A nanobody against a Bacillus toxoflavin-degrading enzyme

The binder covers a patch of a Bacillus toxoflavin-degrading enzyme domain-containing protein where strands carrying aromatic side chains meet loops rich in charged ones. One loop is acidic, while others present arginines, aspartates and a histidine.

Target sequence: MEFRRTDSQSHPNYHFAFNIPNNRFDEVKAWIKDKVVFQTEDGEGEVYFSHIKARSFYFKDPSGNLAEFIARETSPASAERFSIESVLNIGEVNLTAAEVVSTGRKLQRFGIPVRDHSPLREDGFHFMGDYNDGAFLLLGPNGRRWIFSDQHAEFHPLSVIVNGTIRIEADGKGGIDIRRSQPS

Starting nanobody: EVQLVESGGGLVQPGGSLRLSCAASGRLFRLFNQGWYRQAPGKGRELVAGIDAGFDSTGYADSVKGRFTISRDNAKNTLYLQMNSLRPEDTAVYYCAFADFYGNFYSVEDADYWGQGTLVTVSS

Folding the sequences together gives this model.
Amino acid sequence: MEFRRTDSQSHPNYHFAFNIPNNRFDEVKAWIKDKVVFQTEDGEGEVYFSHIKARSFYFKDPSGNLAEFIARETSPASAERFSIESVLNIGEVNLTAAEVVSTGRKLQRFGIPVRDHSPLREDGFHFMGDYNDGAFLLLGPNGRRWIFSDQHAEFHPLSVIVNGTIRIEADGKGGIDIRRSQPS
Amino acid sequence: EVQLVESGGGLVQPGGSLRLSCAASGRLFRLFNQGWYRQAPGKGRELVAGIDAGFDSTGYADSVKGRFTISRDNAKNTLYLQMNSLRPEDTAVYYCAFADFYGNFYSVEDADYWGQGTLVTVSS
């Protein structure tokens, strides 16, 4: 999953999660502690998600986006100490749509399923992706609060390439275009 | 660790009202998808109403739409179910349950924490 920001001049308000090696959570947290603004929820600076067996912490990047490192038990371990080059891939990207059900159905037609088979709801939040991929589009409406922050989902320009073949373009007004692109 | 304690059940006549409460201990109350489930005698446990984490969007079983309202008070770590226009078929043990952000309150299997249940009896 590859992500590109298409608006170089706007004040960003995006949410991304990066997968990290399953044995490096505390090392990564310590490594980044003096480089970013850590975020909390109810005074807690990290969380364990039992449903997916993953540990996460959240921070603001220098551009003000809500970023996350997530160590999933299913992700590979690393024998080497952590550096930025040890990030495995992008695990989650927030996708804000004015037409959530329609967008979700388009994603399904391109082979990107609802993870847990739950019904699409216009006011709902959906993990779009295969459960075994460890990478998801977080599809939802404008105004949804992002956990570990006071930031909310907003319409912003965004370009995402899934598996090198599916281009997803947010126009910054709630419109989402999905098409095949040529492999690079 | 989260502990959940329901209260507010009881005996009520058809057409009456009850308000159920679920007091939660622990931290990160706002990170859970939260729901009320019920189990009538001889039946499986079924979703009644739920609230998504993060946005407070709600869902209801068709059998209770327009009669029941789910809500929560984040400052008191408490989930509520207001039950109006009660019918005999609403008789059940009612449970609150929490699923983490990645879990889904439409699925009983996704719930990580359960209360002990509170009995609601709707009878003349």

Numbering is sequential along each chain, with no antibody scheme. The binder's CDR1 lies against target E41 to V47, its CDR2 near target R121 and R144, and its CDR3 across target F49, H51 and F127. All structures and binding effects here are computed predictions, not measurements. Each step makes substitutions in the binder and is compared with the parent, the best design so far.

Step 1. Following L28D and L31D in CDR1, the complex shows greatly impaired predicted binding. Both leucines rest against target E41 and V47, with L31 also reaching I147 and F148. D28 makes no lasting contact, and D31 forms a salt bridge with target R145 but sits near the acidic E41 and D42. The binder shifts. Lost packing and charge repulsion are plausible causes, though neither substitution can be blamed alone.

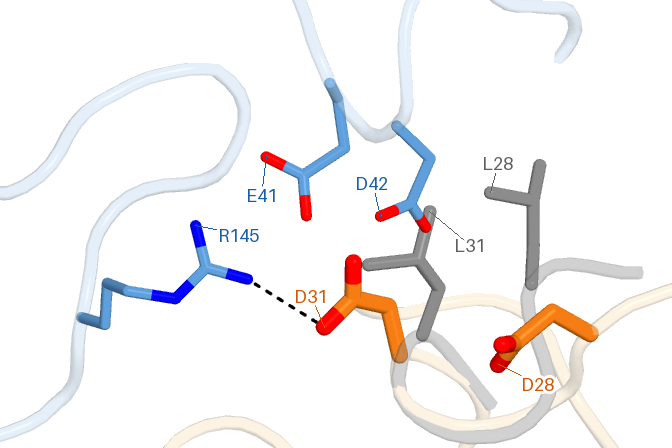
L28D and L31D near target E41, D42 and R145, with the old binder overlaid on the new pose, old side chains gray, new ones orange and target residues blue. Dashes in these pictures mark polar contacts in a single prediction; some don't hold up in repeat predictions, and the text doesn't count them.

Step 2. Given R27Y in CDR1, the model expects diminished binding. The arginine forms a salt bridge with target E44 and a hydrogen bond to the D42 backbone. Tyrosine still lies against E44 but makes neither bond, which suggests that this acidic loop favors a positive partner.

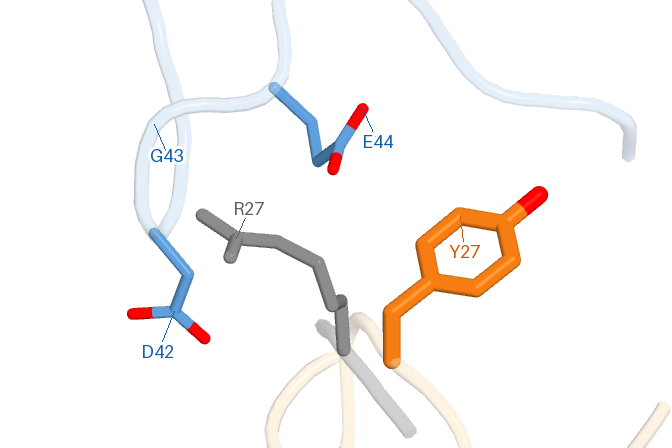
R27Y beside target D42, G43 and E44.

Step 3. The model suggests that D110N in CDR3 leaves affinity higher than before. The aspartate touches target H51 but lies close to the like-charged D116. Asparagine keeps the shape and the contact, drops the charge and adds hydrogen bonds to H51. Relief of repulsion probably helps, perhaps along with those bonds. This design becomes the parent.

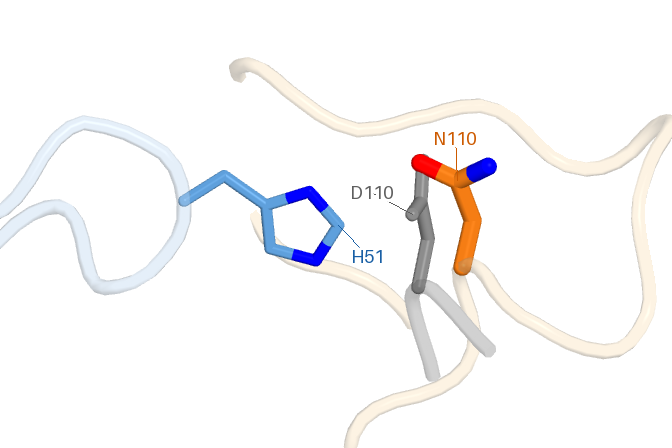
D110N beside target H51.

Step 4. Predicted binding, given L28N, stays about level. The leucine's packing against target E41, E44 and V47 gives way to a backbone hydrogen bond with D42. That packing therefore seems dispensable when the replacement is neutral, which hints that the trouble in step 1 lies with charge or with position 31. The parent keeps L28.

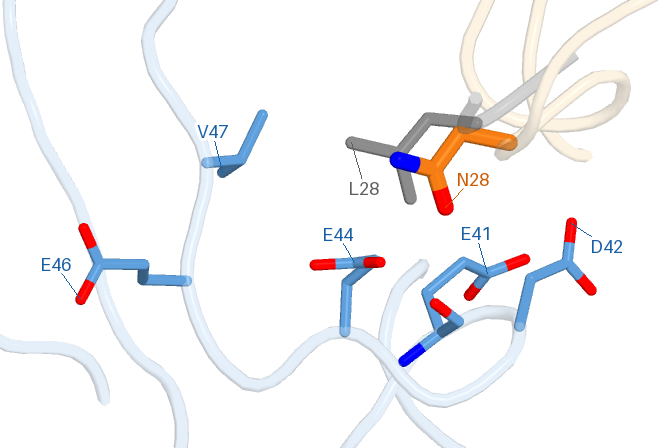
L28N among target E41, D42, E44, E46 and V47.

Step 5. Following G103P in CDR3, the modelled complex shows severely impaired binding. The glycine only grazes target H51, R115 and D116, and proline only grazes D116. Yet the binder moves, and CDR2 loses its bonds to target R121 and D123. Proline's ring restricts the backbone, so the loop may need a conformation that glycine allows.

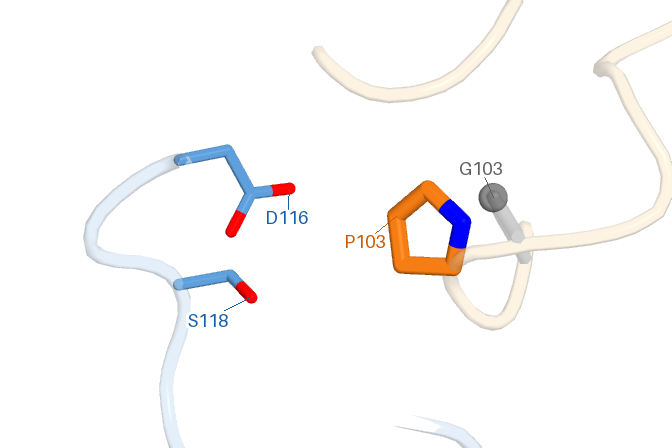
G103P near target D116 and S118, with the old binder overlaid on the new pose.

Step 6. Given D100E and G103Y, the model expects sharply diminished binding. Binder D100 touches target F49 and hydrogen-bonds to S50 and H51, whereas the longer glutamate retains only H51. Y103 adds contacts with target H51 and D116, but CDR2 again loses its bonds to R121 and D123. Disrupted bonding at 100 or bulk at 103 could be responsible, and the two cannot be separated here.

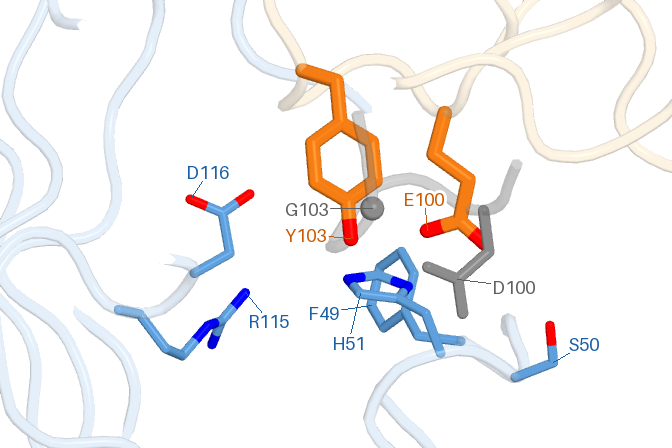
D100E and G103Y among target F49, S50, H51, R115 and D116.

Step 7. The model suggests that D112E in CDR3 raises affinity. The parent's aspartate hydrogen-bonds to target H51, while glutamate bonds to S50 instead. Binder F55 also gains contacts with target G124 and F125, although N110 loses its backbone bond to H51. The new partner or these wider adjustments may account for the gain. E112 is carried forward with N110.

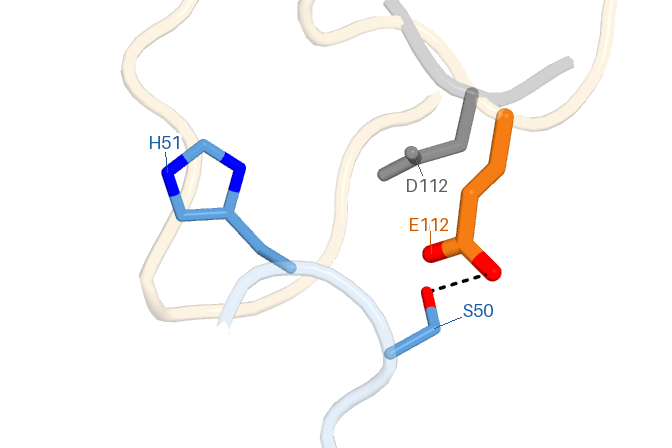
D112E beside target S50 and H51.

Step 8. Given F101Y in CDR3, predicted binding holds roughly steady. Both rings nestle against target F49, F125, F127 and I147. This hydrophobic cluster apparently accommodates the extra hydroxyl without rewarding it, and F101 stays.

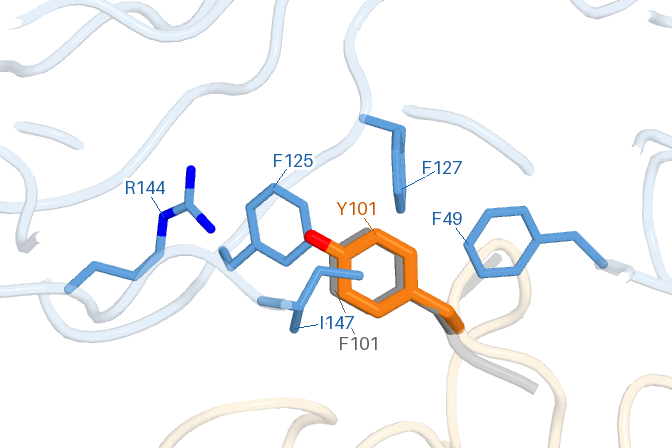
F101Y among target F49, F125, F127, R144 and I147.

Step 9. Following R27A, the complex shows impaired predicted binding. Alanine still touches target E44 but gives up the salt bridge and the bond to the D42 backbone. A small side chain and a large aromatic one now show the same loss, strengthening the inference that arginine's charge and hydrogen bonding matter.

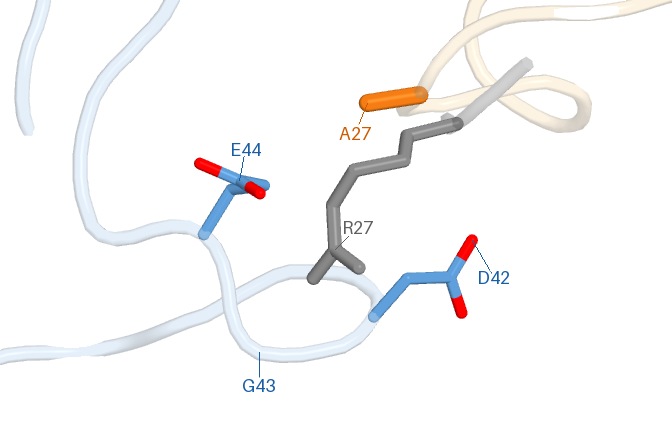
R27A beside target D42, G43 and E44.

Step 10. Given Y106F in CDR3, the model expects essentially unaltered binding. Tyrosine rests on target S118 and P119 and hydrogen-bonds to R121. Phenylalanine cannot make that bond but lies against P119 and R121, so the ring seems sufficient. The parent retains Y106.

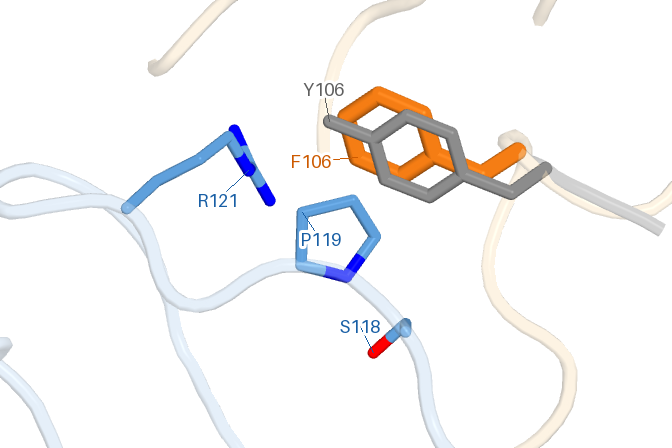
Y106F beside target S118, P119 and R121.

Step 11. The model suggests that Y106P leaves affinity far lower than before. Proline keeps none of the tyrosine's contacts with target S118, P119 and R121, and binder D52 loses its salt bridge to R121. Since phenylalanine is tolerated, the likely cause is the missing aromatic ring, a constrained backbone, or both.

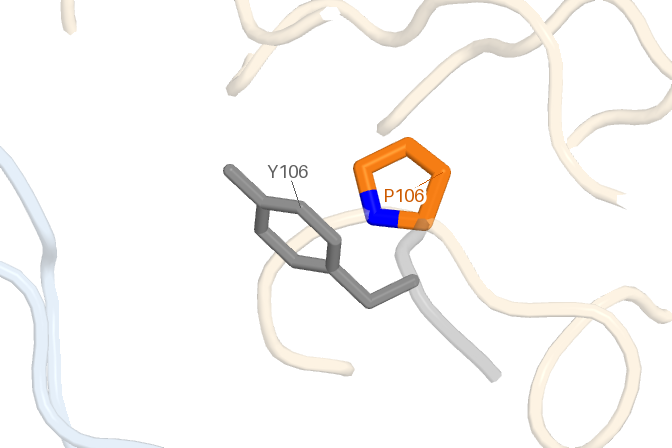
Y106P, with the old binder overlaid on the new pose and no target residue close enough to draw.

Step 12. Predicted binding rises with L31I in CDR1 and G59D in CDR2. Isoleucine preserves the leucine's contacts with target E41 and I147 but loses F148. Where glycine scarcely reaches target R121, aspartate lies against it, a plausible charge match although no salt bridge appears. Binder F55 also moves from target G124 and F125 to P141 and G143. Neither substitution can take the credit alone, and both enter the parent.

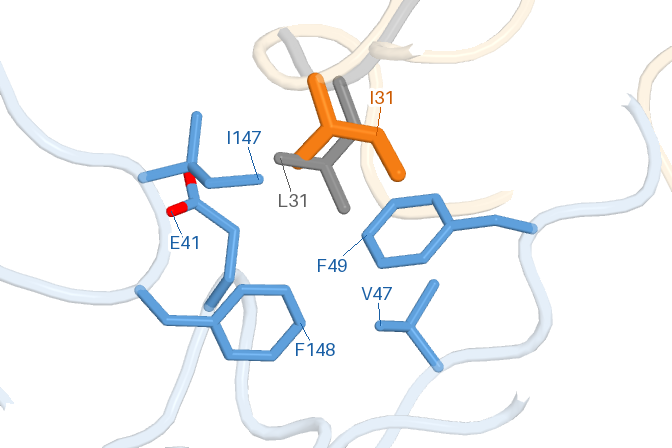
L31I among target E41, V47, F49, I147 and F148.

Step 13. Following E112D, the modelled complex shows nearly unchanged binding. This reverses step 7, but in the present background aspartate hydrogen-bonds to target S50 just as glutamate does. Reaching S50 may therefore matter more than side-chain length. E112 remains.

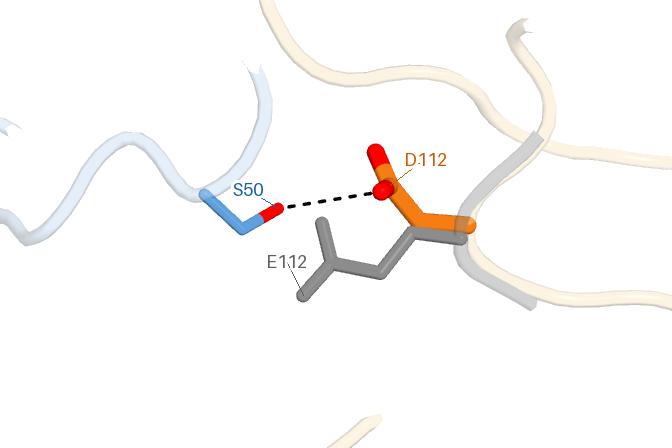
E112D beside target S50.

Step 14. Given S107N in CDR3, the model expects binding to be much the same. Neither serine nor asparagine makes a persistent contact with the target, so this polar exchange probably has little to act on. The parent keeps S107.

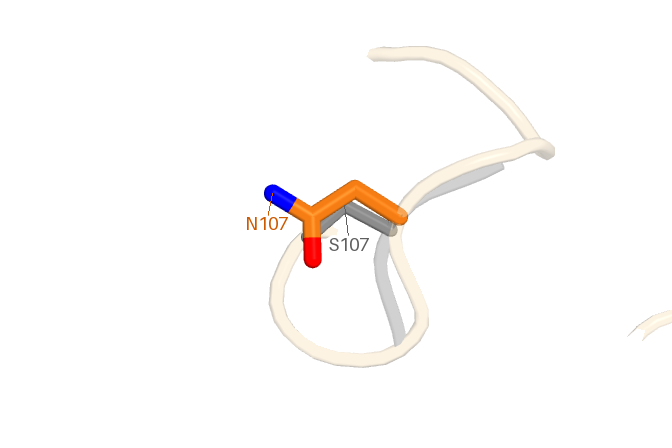
S107N, with no target residue close enough to draw.

Step 15. The model suggests that R30E in CDR1 together with E112W leaves affinity much lower. Binder R30 touches the like-charged target R145, while E30 ends up near the acidic E41 and D42. Tryptophan trades the bond to target S50 for contacts with F49 and H51. The binder shifts, and its R27 and L28 lose their bonds to target D42. Repulsion at 30 or bulk at 112 could contribute.

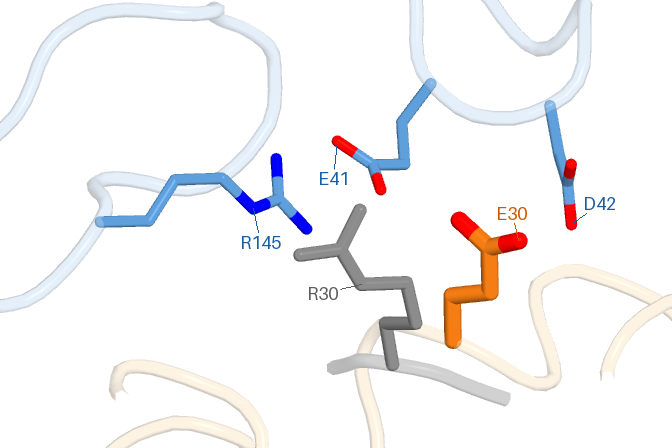
R30E near target E41, D42 and R145.

Step 16. Predicted binding, given R30E alone, stays about level. Glutamate replaces the repulsion from target R145 with a salt bridge but lies near target E41, so the effects may cancel. This points to E112W, alone or in combination, as the source of the loss in step 15. R30 is retained.

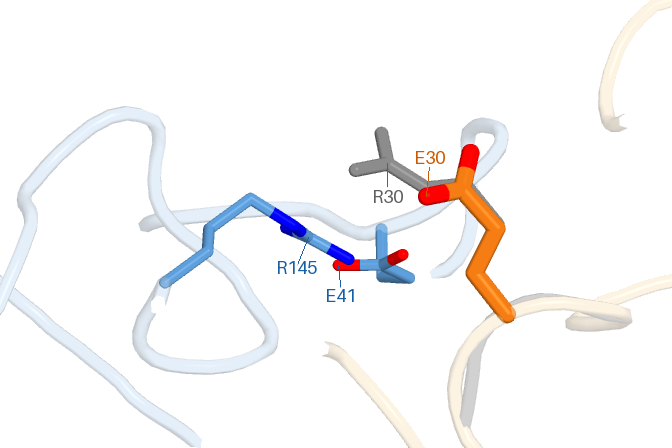
R30E beside target E41 and R145.

The best design overall comes from step 12 and carries L31I, G59D, D110N and D112E. It is predicted to bind far better than the start, with a confidently modelled interface.

Final nanobody: EVQLVESGGGLVQPGGSLRLSCAASGRLFRIFNQGWYRQAPGKGRELVAGIDAGFDSTDYADSVKGRFTISRDNAKNTLYLQMNSLRPEDTAVYYCAFADFYGNFYSVENAEYWGQGTLVTVSS

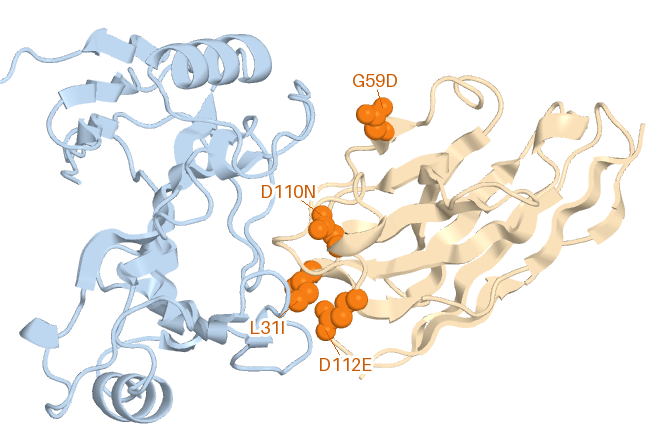
The whole final complex, with the target pale blue, the binder pale orange and side chains that differ from the start shown as orange spheres.

The predictions favor a binder that meets the target's F49, F125 and F127 cluster with aromatic rings, supplied by F101 and the untested Y102, and covers target P119 with another ring at 106. They favor arginine at 27 for the acidic loop around target E44, and a hydrophobic residue at 31 against target I147. Along target S50 and H51, the preferred design has aspartate at 100, neutral asparagine at 110 and either acidic residue at 112. Its D52 and D59 face target R121, though neither is tested alone.

Binder positions 28, 30 and 107 tolerate the single substitutions tried. The predictions argue against proline at 103 or 106, removing R27, and a negative charge at 110 near target D116. With less certainty, because they occur only in paired substitutions, they also discourage aspartates at 28 and 31, glutamate at 100, and bulky rings at 103 or 112.